Tuning a minibinder against an Aeromonadaceae SCP domain

A tryptophan, the only one in the binding site, sits on a helix of the target, an SCP domain-containing protein from Aeromonadaceae. The site also includes an exposed strand and a loop with acidic and nonpolar side chains. The binder is a 76-residue minibinder. Every structure and binding outcome here comes from computation, not measurement.

Target sequence: MRVRLFIWLTWLLAGSVSAADINQALLKAHNAARAEVGAAPLTWSARAESQATGWARVLSQRCDIEHSQGSGFGENLFMGTLGYYDELDGVKSWEDEKRFYSGQPLSRELVPRVGHYTQMIWPVTRELGCATSTCNNIMILVCNYYPPGNYLGEPAW

Starting binder: MKTLRLFEDPNILELALPDDDEDDDDESRARREEAFRRVQRILDETSPDDDPREVMRRIRRLAARYGIPFFFKWSQ

In silico complex, binder last:
């Protein structure tokens, strides 16, 4: 419960971190997870990023967490105490679900436990775009994926 | 880290509270213990009819009152 303070001090000492730097880190974290399972890397996508930006803005205005509807993208969401958690903590929380996944076909019962991770590594997914917003001392992270993953009855590897 | 989970298919609500810090004073420990008891009470009172977002908002307000960090994540 103390690591977030060091991250902010690091940013102050190293100067500002740009949105482009954060996007590259998010892409790199996804592609590291994909390499572990032999999936092709994702590329950063302006259209996926535009979807994520719009939805993150909606969520910050409501100060709540909710999936977008009808976008045609896969979607992972994270909300955490601003300054204690950052975007990479969000990706880590999604990736940690791998401990519950052994290559089973997805089901309605399994998706709640592994669905963030399986979307990150979904074999036919090509594009990634993410955006961050804030409300009431909370950071909101939205990542969108194209083509969407997590088809019921299909494994992610 | 202590993880309290609310399972709502297909939307997962996962609450994680930080572990106790051995360097904490008695007042800080007491505050976390009270927050944990109140979170547990909210979870014990939760029914399938409850809106999971309202449960999340209650826990979020409680975490803010007691000064403890949290996160949630949500998948389709």
């Amino acid at each position: 419960m103390r690591v977030r303070l060091f991250i902010w001090l690091t940013w102050l000492l190293a100067g500002s971190v740009s949105a482009a730097d954060i996007n590259q880190a998010l892409l790199k974290a996804h592609n590291a997870a994909r390499a572990e399972v032999g999936a092709a890397p994702l590329t950063w996508s302006a259209r996926a990023e535009s979807q994520a930006t719009g939805w993150a803005r909606v969520l910050s205005q409501r100060c709540d967490i909710e999936h977008s509807q009808g976008s045609g993208f896969g979607e992972n969401l994270f909300m955490g105490t601003l300054g204690y958690y950052d975007e990479l903590d969000g990706v880590k929380s999604w990736e940690d679900e791998k401990r519950f996944y052994s290559g089973q076909p997805l089901s309605r019962e399994l998706v709640p436990r592994v669905g963030h991770y399986t979307q990150m590594i979904w074999p036919v997914t090509r594009e990634l775009g993410c955006a961050t917003s804030t409300c009431n001392n909370i950071m909101i992270l939205v990542c969108n994926y194209y083509p969407p993953g997590n088809y019921l009855g299909e494994p992610a590897w | 880290m202590k993880t309290l989970r609310l399972f709502e298919d297909p939307n997962i609500l996962e609450l994680a509270l930080p572990d106790d810090d051995e360097d904490d004073d008695d007042e800080s420990r007491a505050r976390r213990e009270e927050a944990f008891r109140r979170v547990q009470r909210i979870l014990d009172e939760t029914s399938p009819d409850d809106d999971p977002r309202e449960v999340m908002r209650r826990i979020r307000r409680l975490a803010a009152r007691y000064g403890i960090p949290f996160f949630f994540k949500w998948s389709q």

That tryptophan is W94. The binder's third strand and flanking loops run along the target's exposed strand, pairing backbones with target L77, M79 and T81. All edits are in the binder, and each variant is built on and compared with the best design so far.

Problem: What does W74M do in the binder's C-terminal loop?

Solution: W74M is predicted to bind more tightly and is carried forward. The tryptophan rests against target I65, H67 and L77. Methionine keeps the first two and adds target E66, while binder F72 reaches target I65. A slimmer, flexible side chain may fit this target loop more easily.

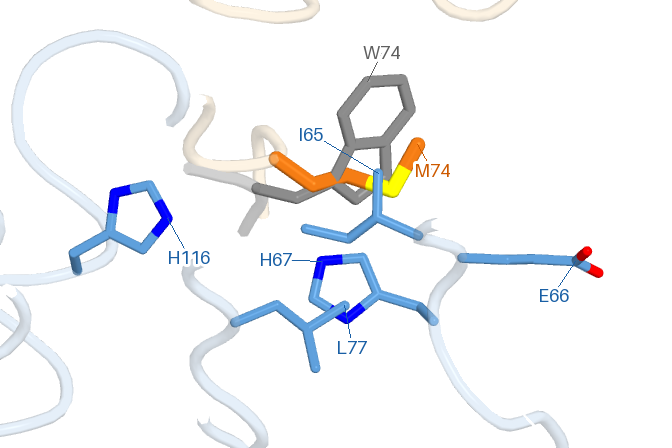
W74M beside target I65, E66, H67, L77 and H116, with the old side chain gray, the new one orange and target residues blue. Here and below, any dashes link polar atoms that lie close in one sampled model; the text goes by what most predictions agree on, which may be fewer bonds.

Problem: How does L6Y/M56R fare, in the first strand and second helix?

Solution: The calculation favors L6Y/M56R, and both edits stay. Binder M56 leans on target M79, whereas arginine forms a salt bridge with target D64 and meets target I65 through packing and a hydrogen bond to its backbone. Position 6 has no lasting contact either way, so arginine is the likelier contributor, though it is not tested alone.

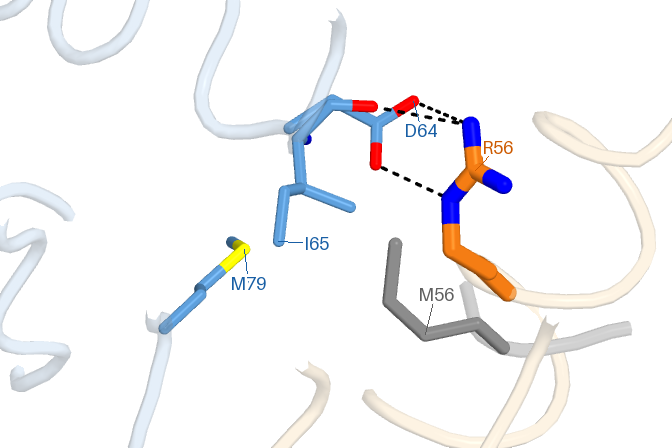
M56R with target D64, I65 and M79.

Problem: What follows from F70G, just before the third strand?

Solution: Predicted binding is far weaker with F70G. Glycine preserves the backbone hydrogen bonds to target T81 but has no ring to lay against target I138. Lost nonpolar packing, perhaps with a looser backbone, is the probable cost.

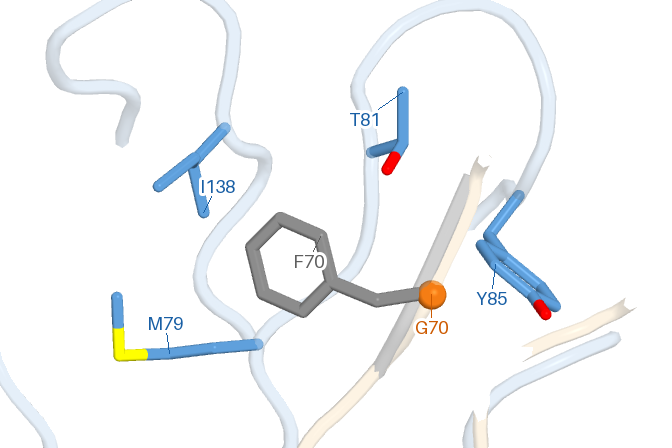
F70G among target M79, T81, Y85 and I138.

Problem: What about R60N/S75Q, in the second helix and C-terminal loop?

Solution: R60N/S75Q is strongly disfavored by the calculation. Binder R60 hydrogen-bonds to the backbone of target C63 and pairs with target D64; the shorter, neutral asparagine does neither. Glutamine at 75 retains the backbone bonds to target H67 and H116 but leaves target G115. Either edit could contribute.

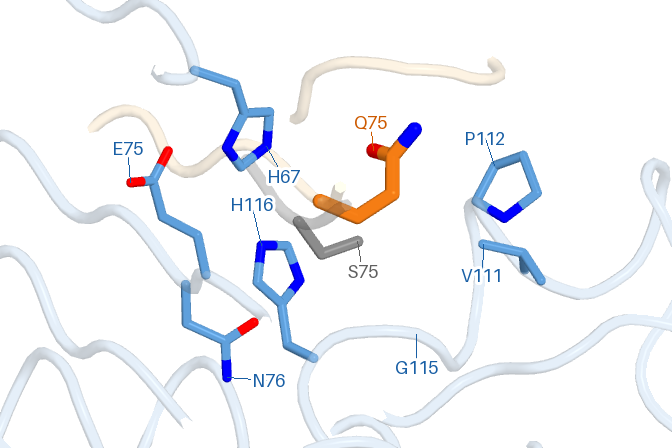
S75Q near target H67, G115 and H116.

Problem: How does Y6L/P18D/M74A compare?

Solution: Y6L/P18D/M74A leaves predicted binding about the same and is not kept. Position 6 stays clear of the target, and the second-strand edit at 18 gives up contact with target Y84. Alanine at 74 loses target E66 but still meets I65, H67 and L77, suggesting that this position needs little bulk.

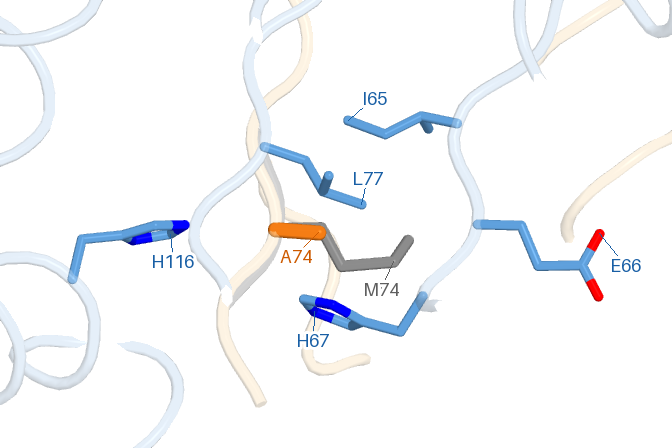
M74A with target I65, E66, H67, L77 and H116.

Problem: Does E14T, in the second strand, make a difference?

Solution: The calculation is essentially indifferent to E14T, which is set aside. The glutamate has no persistent partner in the best design so far, and threonine only grazes target P112.

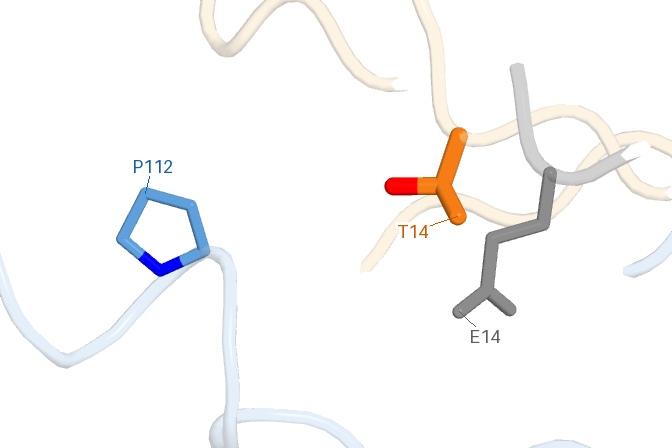
E14T near target P112, with the old binder laid onto the new pose.

Problem: What happens with R53N/Q76N, in the second helix and at the C-terminus?

Solution: R53N/Q76N is predicted to bind more weakly. The shorter residue at 76 loses hydrogen bonds to target S68 and N150, though it gains one to the backbone of target E75. Binder N53 touches target D64 but removes a positive charge near that acid. The two effects cannot be separated.

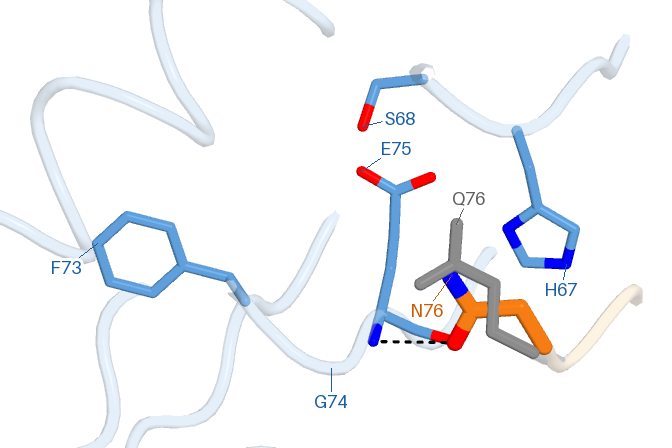
Q76N with target H67, S68 and E75.

Problem: How does F71Y/K73A/M74N affect the third strand and the loop after it?

Solution: F71Y/K73A/M74N weakens predicted binding. Binder K73 lies along target S93, W94 and H116 and forms a salt bridge with target E97; alanine merely brushes this surface. Tyrosine at 71 keeps the same partners, and asparagine at 74 trades contact with target E66 for a hydrogen bond to H67. The space left at 73 is a plausible but unproven cause.

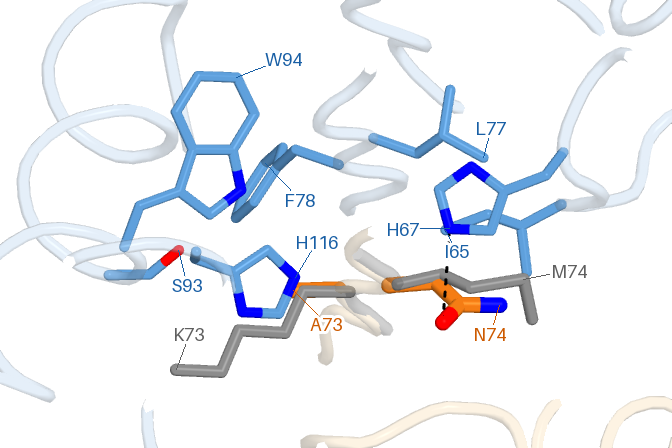
M74N and K73A with target I65, H67, S93, W94 and H116.

Problem: What is the effect of Y6F/F72R, in the first and third strands?

Solution: The calculation disfavors Y6F/F72R. Arginine at 72 gains a salt bridge with target D64 and a hydrogen bond to the backbone of target I65, while position 6 remains out of contact. Binder R56 already uses those partners and now loses its packing against target I65, so the two arginines may compete.

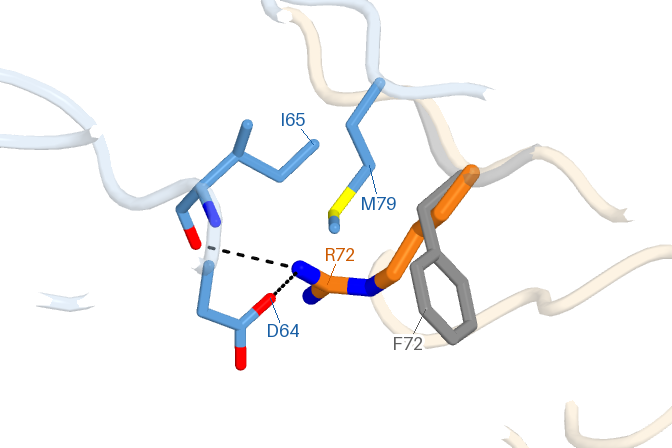
F72R with target D64, I65 and M79.

Problem: What does F70D/S75A do on either side of the third strand?

Solution: F70D/S75A is predicted to bind far more weakly. No reliable bound structure emerges, so the new contacts are unknown. Aspartate would be a poor replacement for a ring resting on nonpolar target I138, but the change at 75, beside target G115 and H116, may also matter.

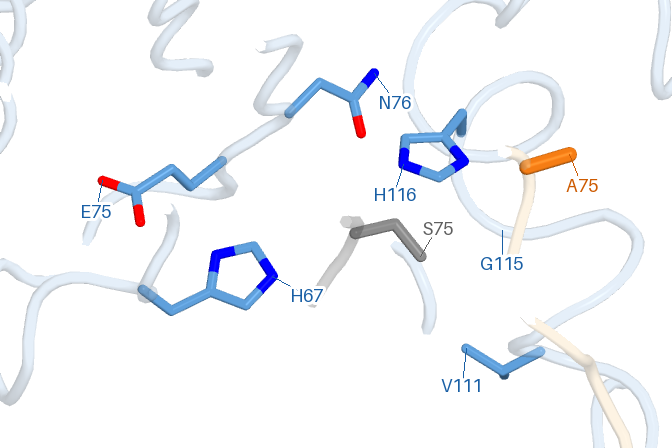
S75A near target H67, G115 and H116, with the variant laid onto the earlier design's pose.

Problem: Where does K2Q/F71N/M74E stand?

Solution: Predicted binding is weaker for K2Q/F71N/M74E. Asparagine at 71 hydrogen-bonds to target Y85 but no longer reaches target S93. Glutamate at 74 loses contact with target E66 and backbone pairing with target L77, and binder Q2 only skims target Y84. Removing a ring and placing an acid near an acidic loop could both hurt.

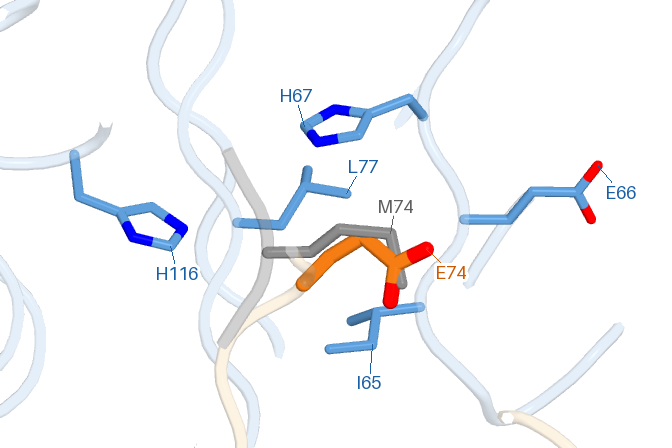
M74E beside target I65, E66, H67, L77 and H116.

Problem: How does R53K/R56V perform in the second helix?

Solution: R53K/R56V is disfavored by the calculation. Lysine at 53 gains a salt bridge with target E66, but valine at 56 gives up all of the arginine's contacts with target D64 and I65. Binder R57 pairs with target D64 instead, apparently without making up the loss.

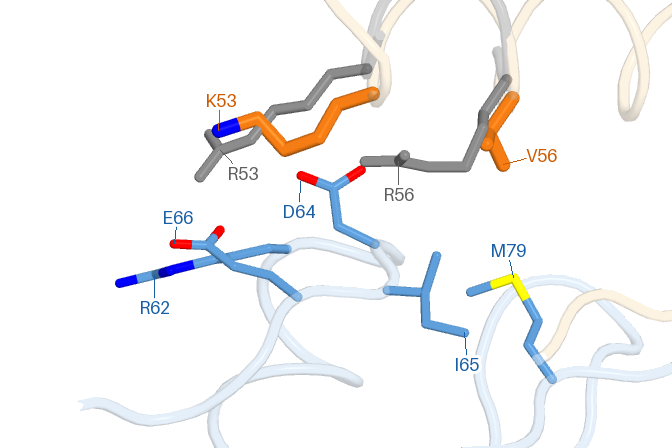
R53K and R56V with target D64, I65 and E66.

Problem: What comes of E14T/R60M/K73I?

Solution: Predicted binding is stronger with E14T/R60M/K73I, and all three edits are carried forward. Isoleucine at 73 gives up the salt bridge to target E97 and sits against target F78, S93 and H116. Methionine at 60 loses the polar links to target C63 and D64 and lies against target M79 and I138. Binder T14 makes no lasting contact and was neutral alone. Nonpolar packing at 73 may explain the gain, but no variant isolates it.

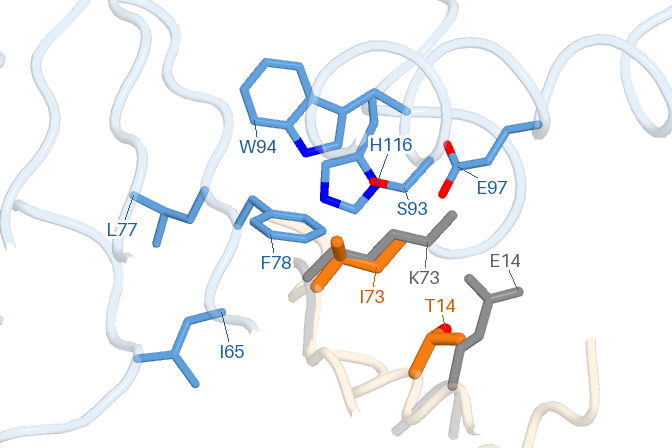
K73I and E14T with target F78, S93, W94, E97 and H116.

Problem: What does the larger ring of F70W do?

Solution: F70W makes predicted binding much weaker. Tryptophan keeps the contacts with target T81 and I138 and adds M79 and G80, while binder F72 loses target I65. These contacts do not explain so large a drop, though crowding is possible.

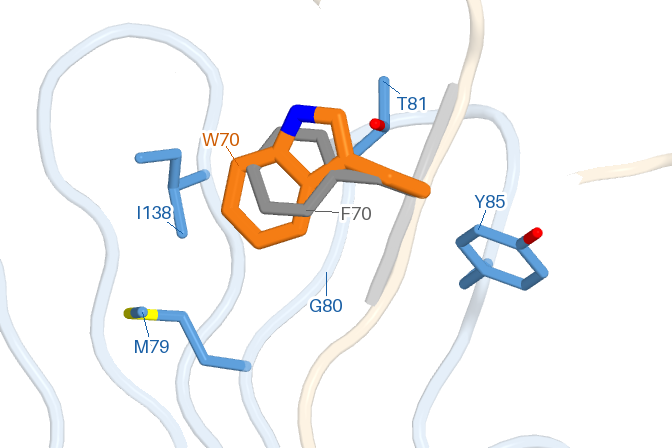
F70W among target M79, G80, T81, Y85 and I138.

Problem: How does R5F/F71M fare, in the first and third strands?

Solution: The calculation heavily disfavors R5F/F71M. Methionine at 71 meets target F78, Y85 and S93 just as phenylalanine does. Position 5 loses only glancing contact with target P112 and R113, and binder P18 leaves target Y84. The contacts give no clear cause, although a flat ring may suit the aromatic neighbors of position 71 better.

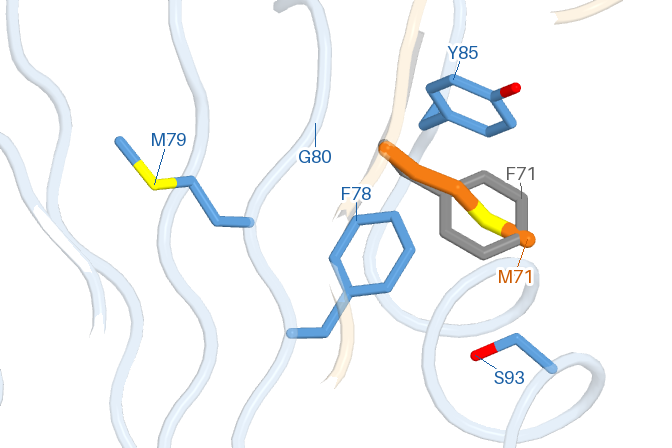
F71M with target F78, Y85 and S93.

Problem: What about I12L/F72T, in the second and third strands?

Solution: I12L/F72T is predicted to bind much more weakly. Leucine at 12 loses the isoleucine's contact with target P112. Threonine at 72 still touches target I65 and pairs backbones with target M79, but no longer packs against that methionine. Both edits remove nonpolar contact and may share the cost.

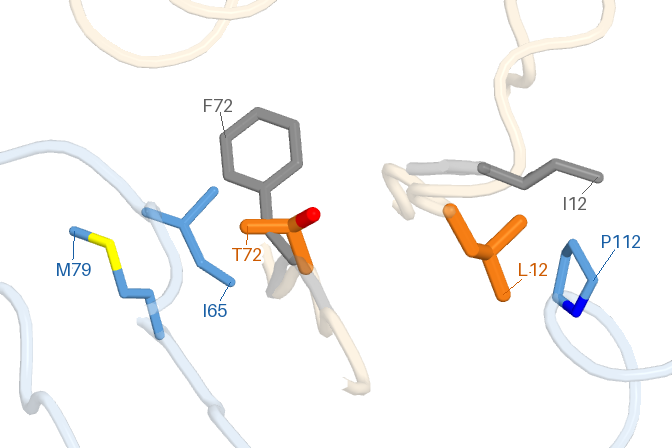
F72T and I12L with target I65, M79 and P112.

Problem: What is the result of two loop edits, P10I/F70G?

Solution: Predicted binding is far weaker for P10I/F70G, and the variant cannot be placed on the target with confidence. Binder P10 has no regular contact to lose, whereas binder F70 rests on target I138. F70G alone was already strongly disfavored, so it probably accounts for this result.

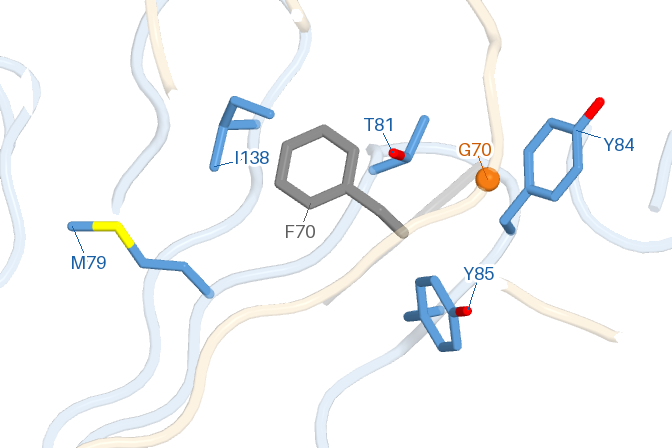
F70G with target M79, T81, Y84, Y85 and I138.

Problem: How does I73E play out in the third strand?

Solution: I73E is predicted to bind more weakly. Glutamate keeps contact with target F78 and H116, reaches W94 and hydrogen-bonds to S93. It also brings a negative charge close to target E97, and that repulsion may outweigh the new bond.

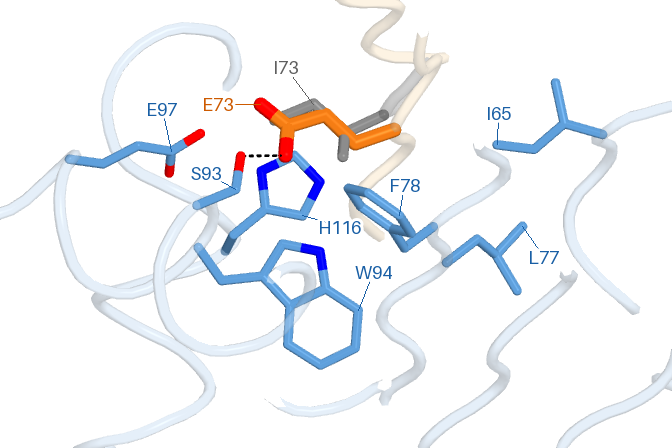
I73E beside target F78, S93, W94, E97 and H116.

Problem: What does L13G/M60R do, in the second strand and second helix?

Solution: L13G/M60R is predicted to bind far more tightly, and both edits are kept. Arginine at 60 leaves target M79, stays against I138 and restores the hydrogen bond to the backbone of target C63. Glycine at 13 removes a faint contact with target I65. Elsewhere, binder Y6 reaches target R99 and binder I73 reaches target W94. The restored bond and a subtle repositioning may both help, but neither edit can be credited alone.

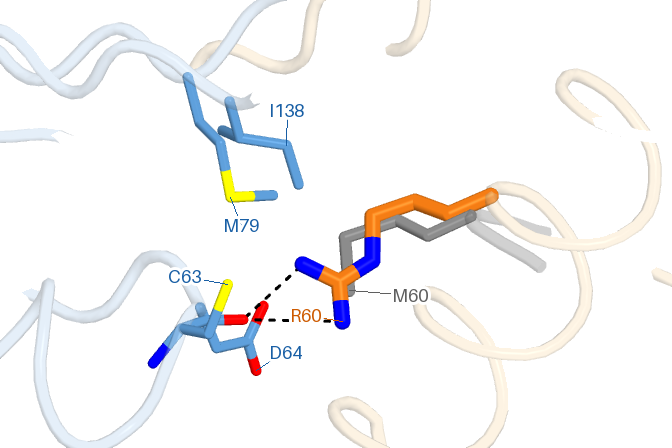
M60R with target C63, D64, M79 and I138.

This variant is the best overall. It differs from the start by L6Y/L13G/E14T/M56R/K73I/W74M, its predicted binding is far stronger, and its interface is modelled with confidence.

Final binder: MKTLRYFEDPNIGTLALPDDDEDDDDESRARREEAFRRVQRILDETSPDDDPREVRRRIRRLAARYGIPFFFIMSQ

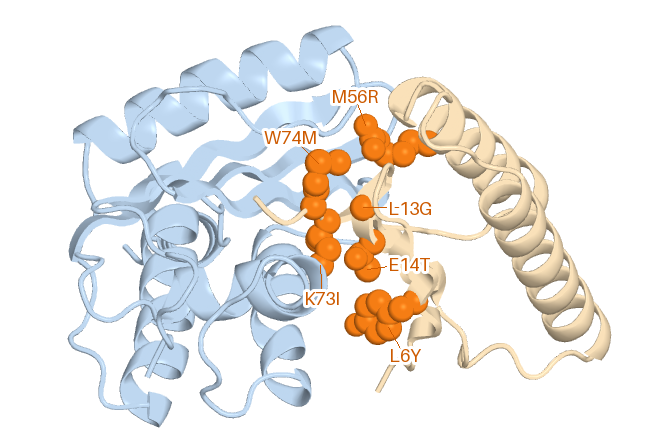
The whole final complex, with the target pale blue, the binder pale orange and side chains that differ from the start as orange spheres.

The predictions favor a binder that pairs its backbone with the target's exposed strand and covers the surrounding surface with nonpolar side chains. Phenylalanine at binder position 70, against target I138, is the clearest preference, since glycine and tryptophan are each strongly disfavored alone. Phenylalanine also appears best at 71, against target F78 and Y85, and at 72, against target I65 and M79, although those positions change only alongside other edits. Position 73 seems to want enough nonpolar bulk to meet target F78, W94 and H116, as isoleucine does. At 74, methionine is favored over tryptophan, while binder S75 and Q76 hold the tail to target H67 through their backbones.

On the binder's second helix, the favored design has arginines at 56 and 60, long enough to reach target D64 and the backbone on either side of it. The calculations argue against an acid at binder position 73 and, less directly, against short side chains at 56, 60 or 73, an acid at 70, or a competing arginine at 72.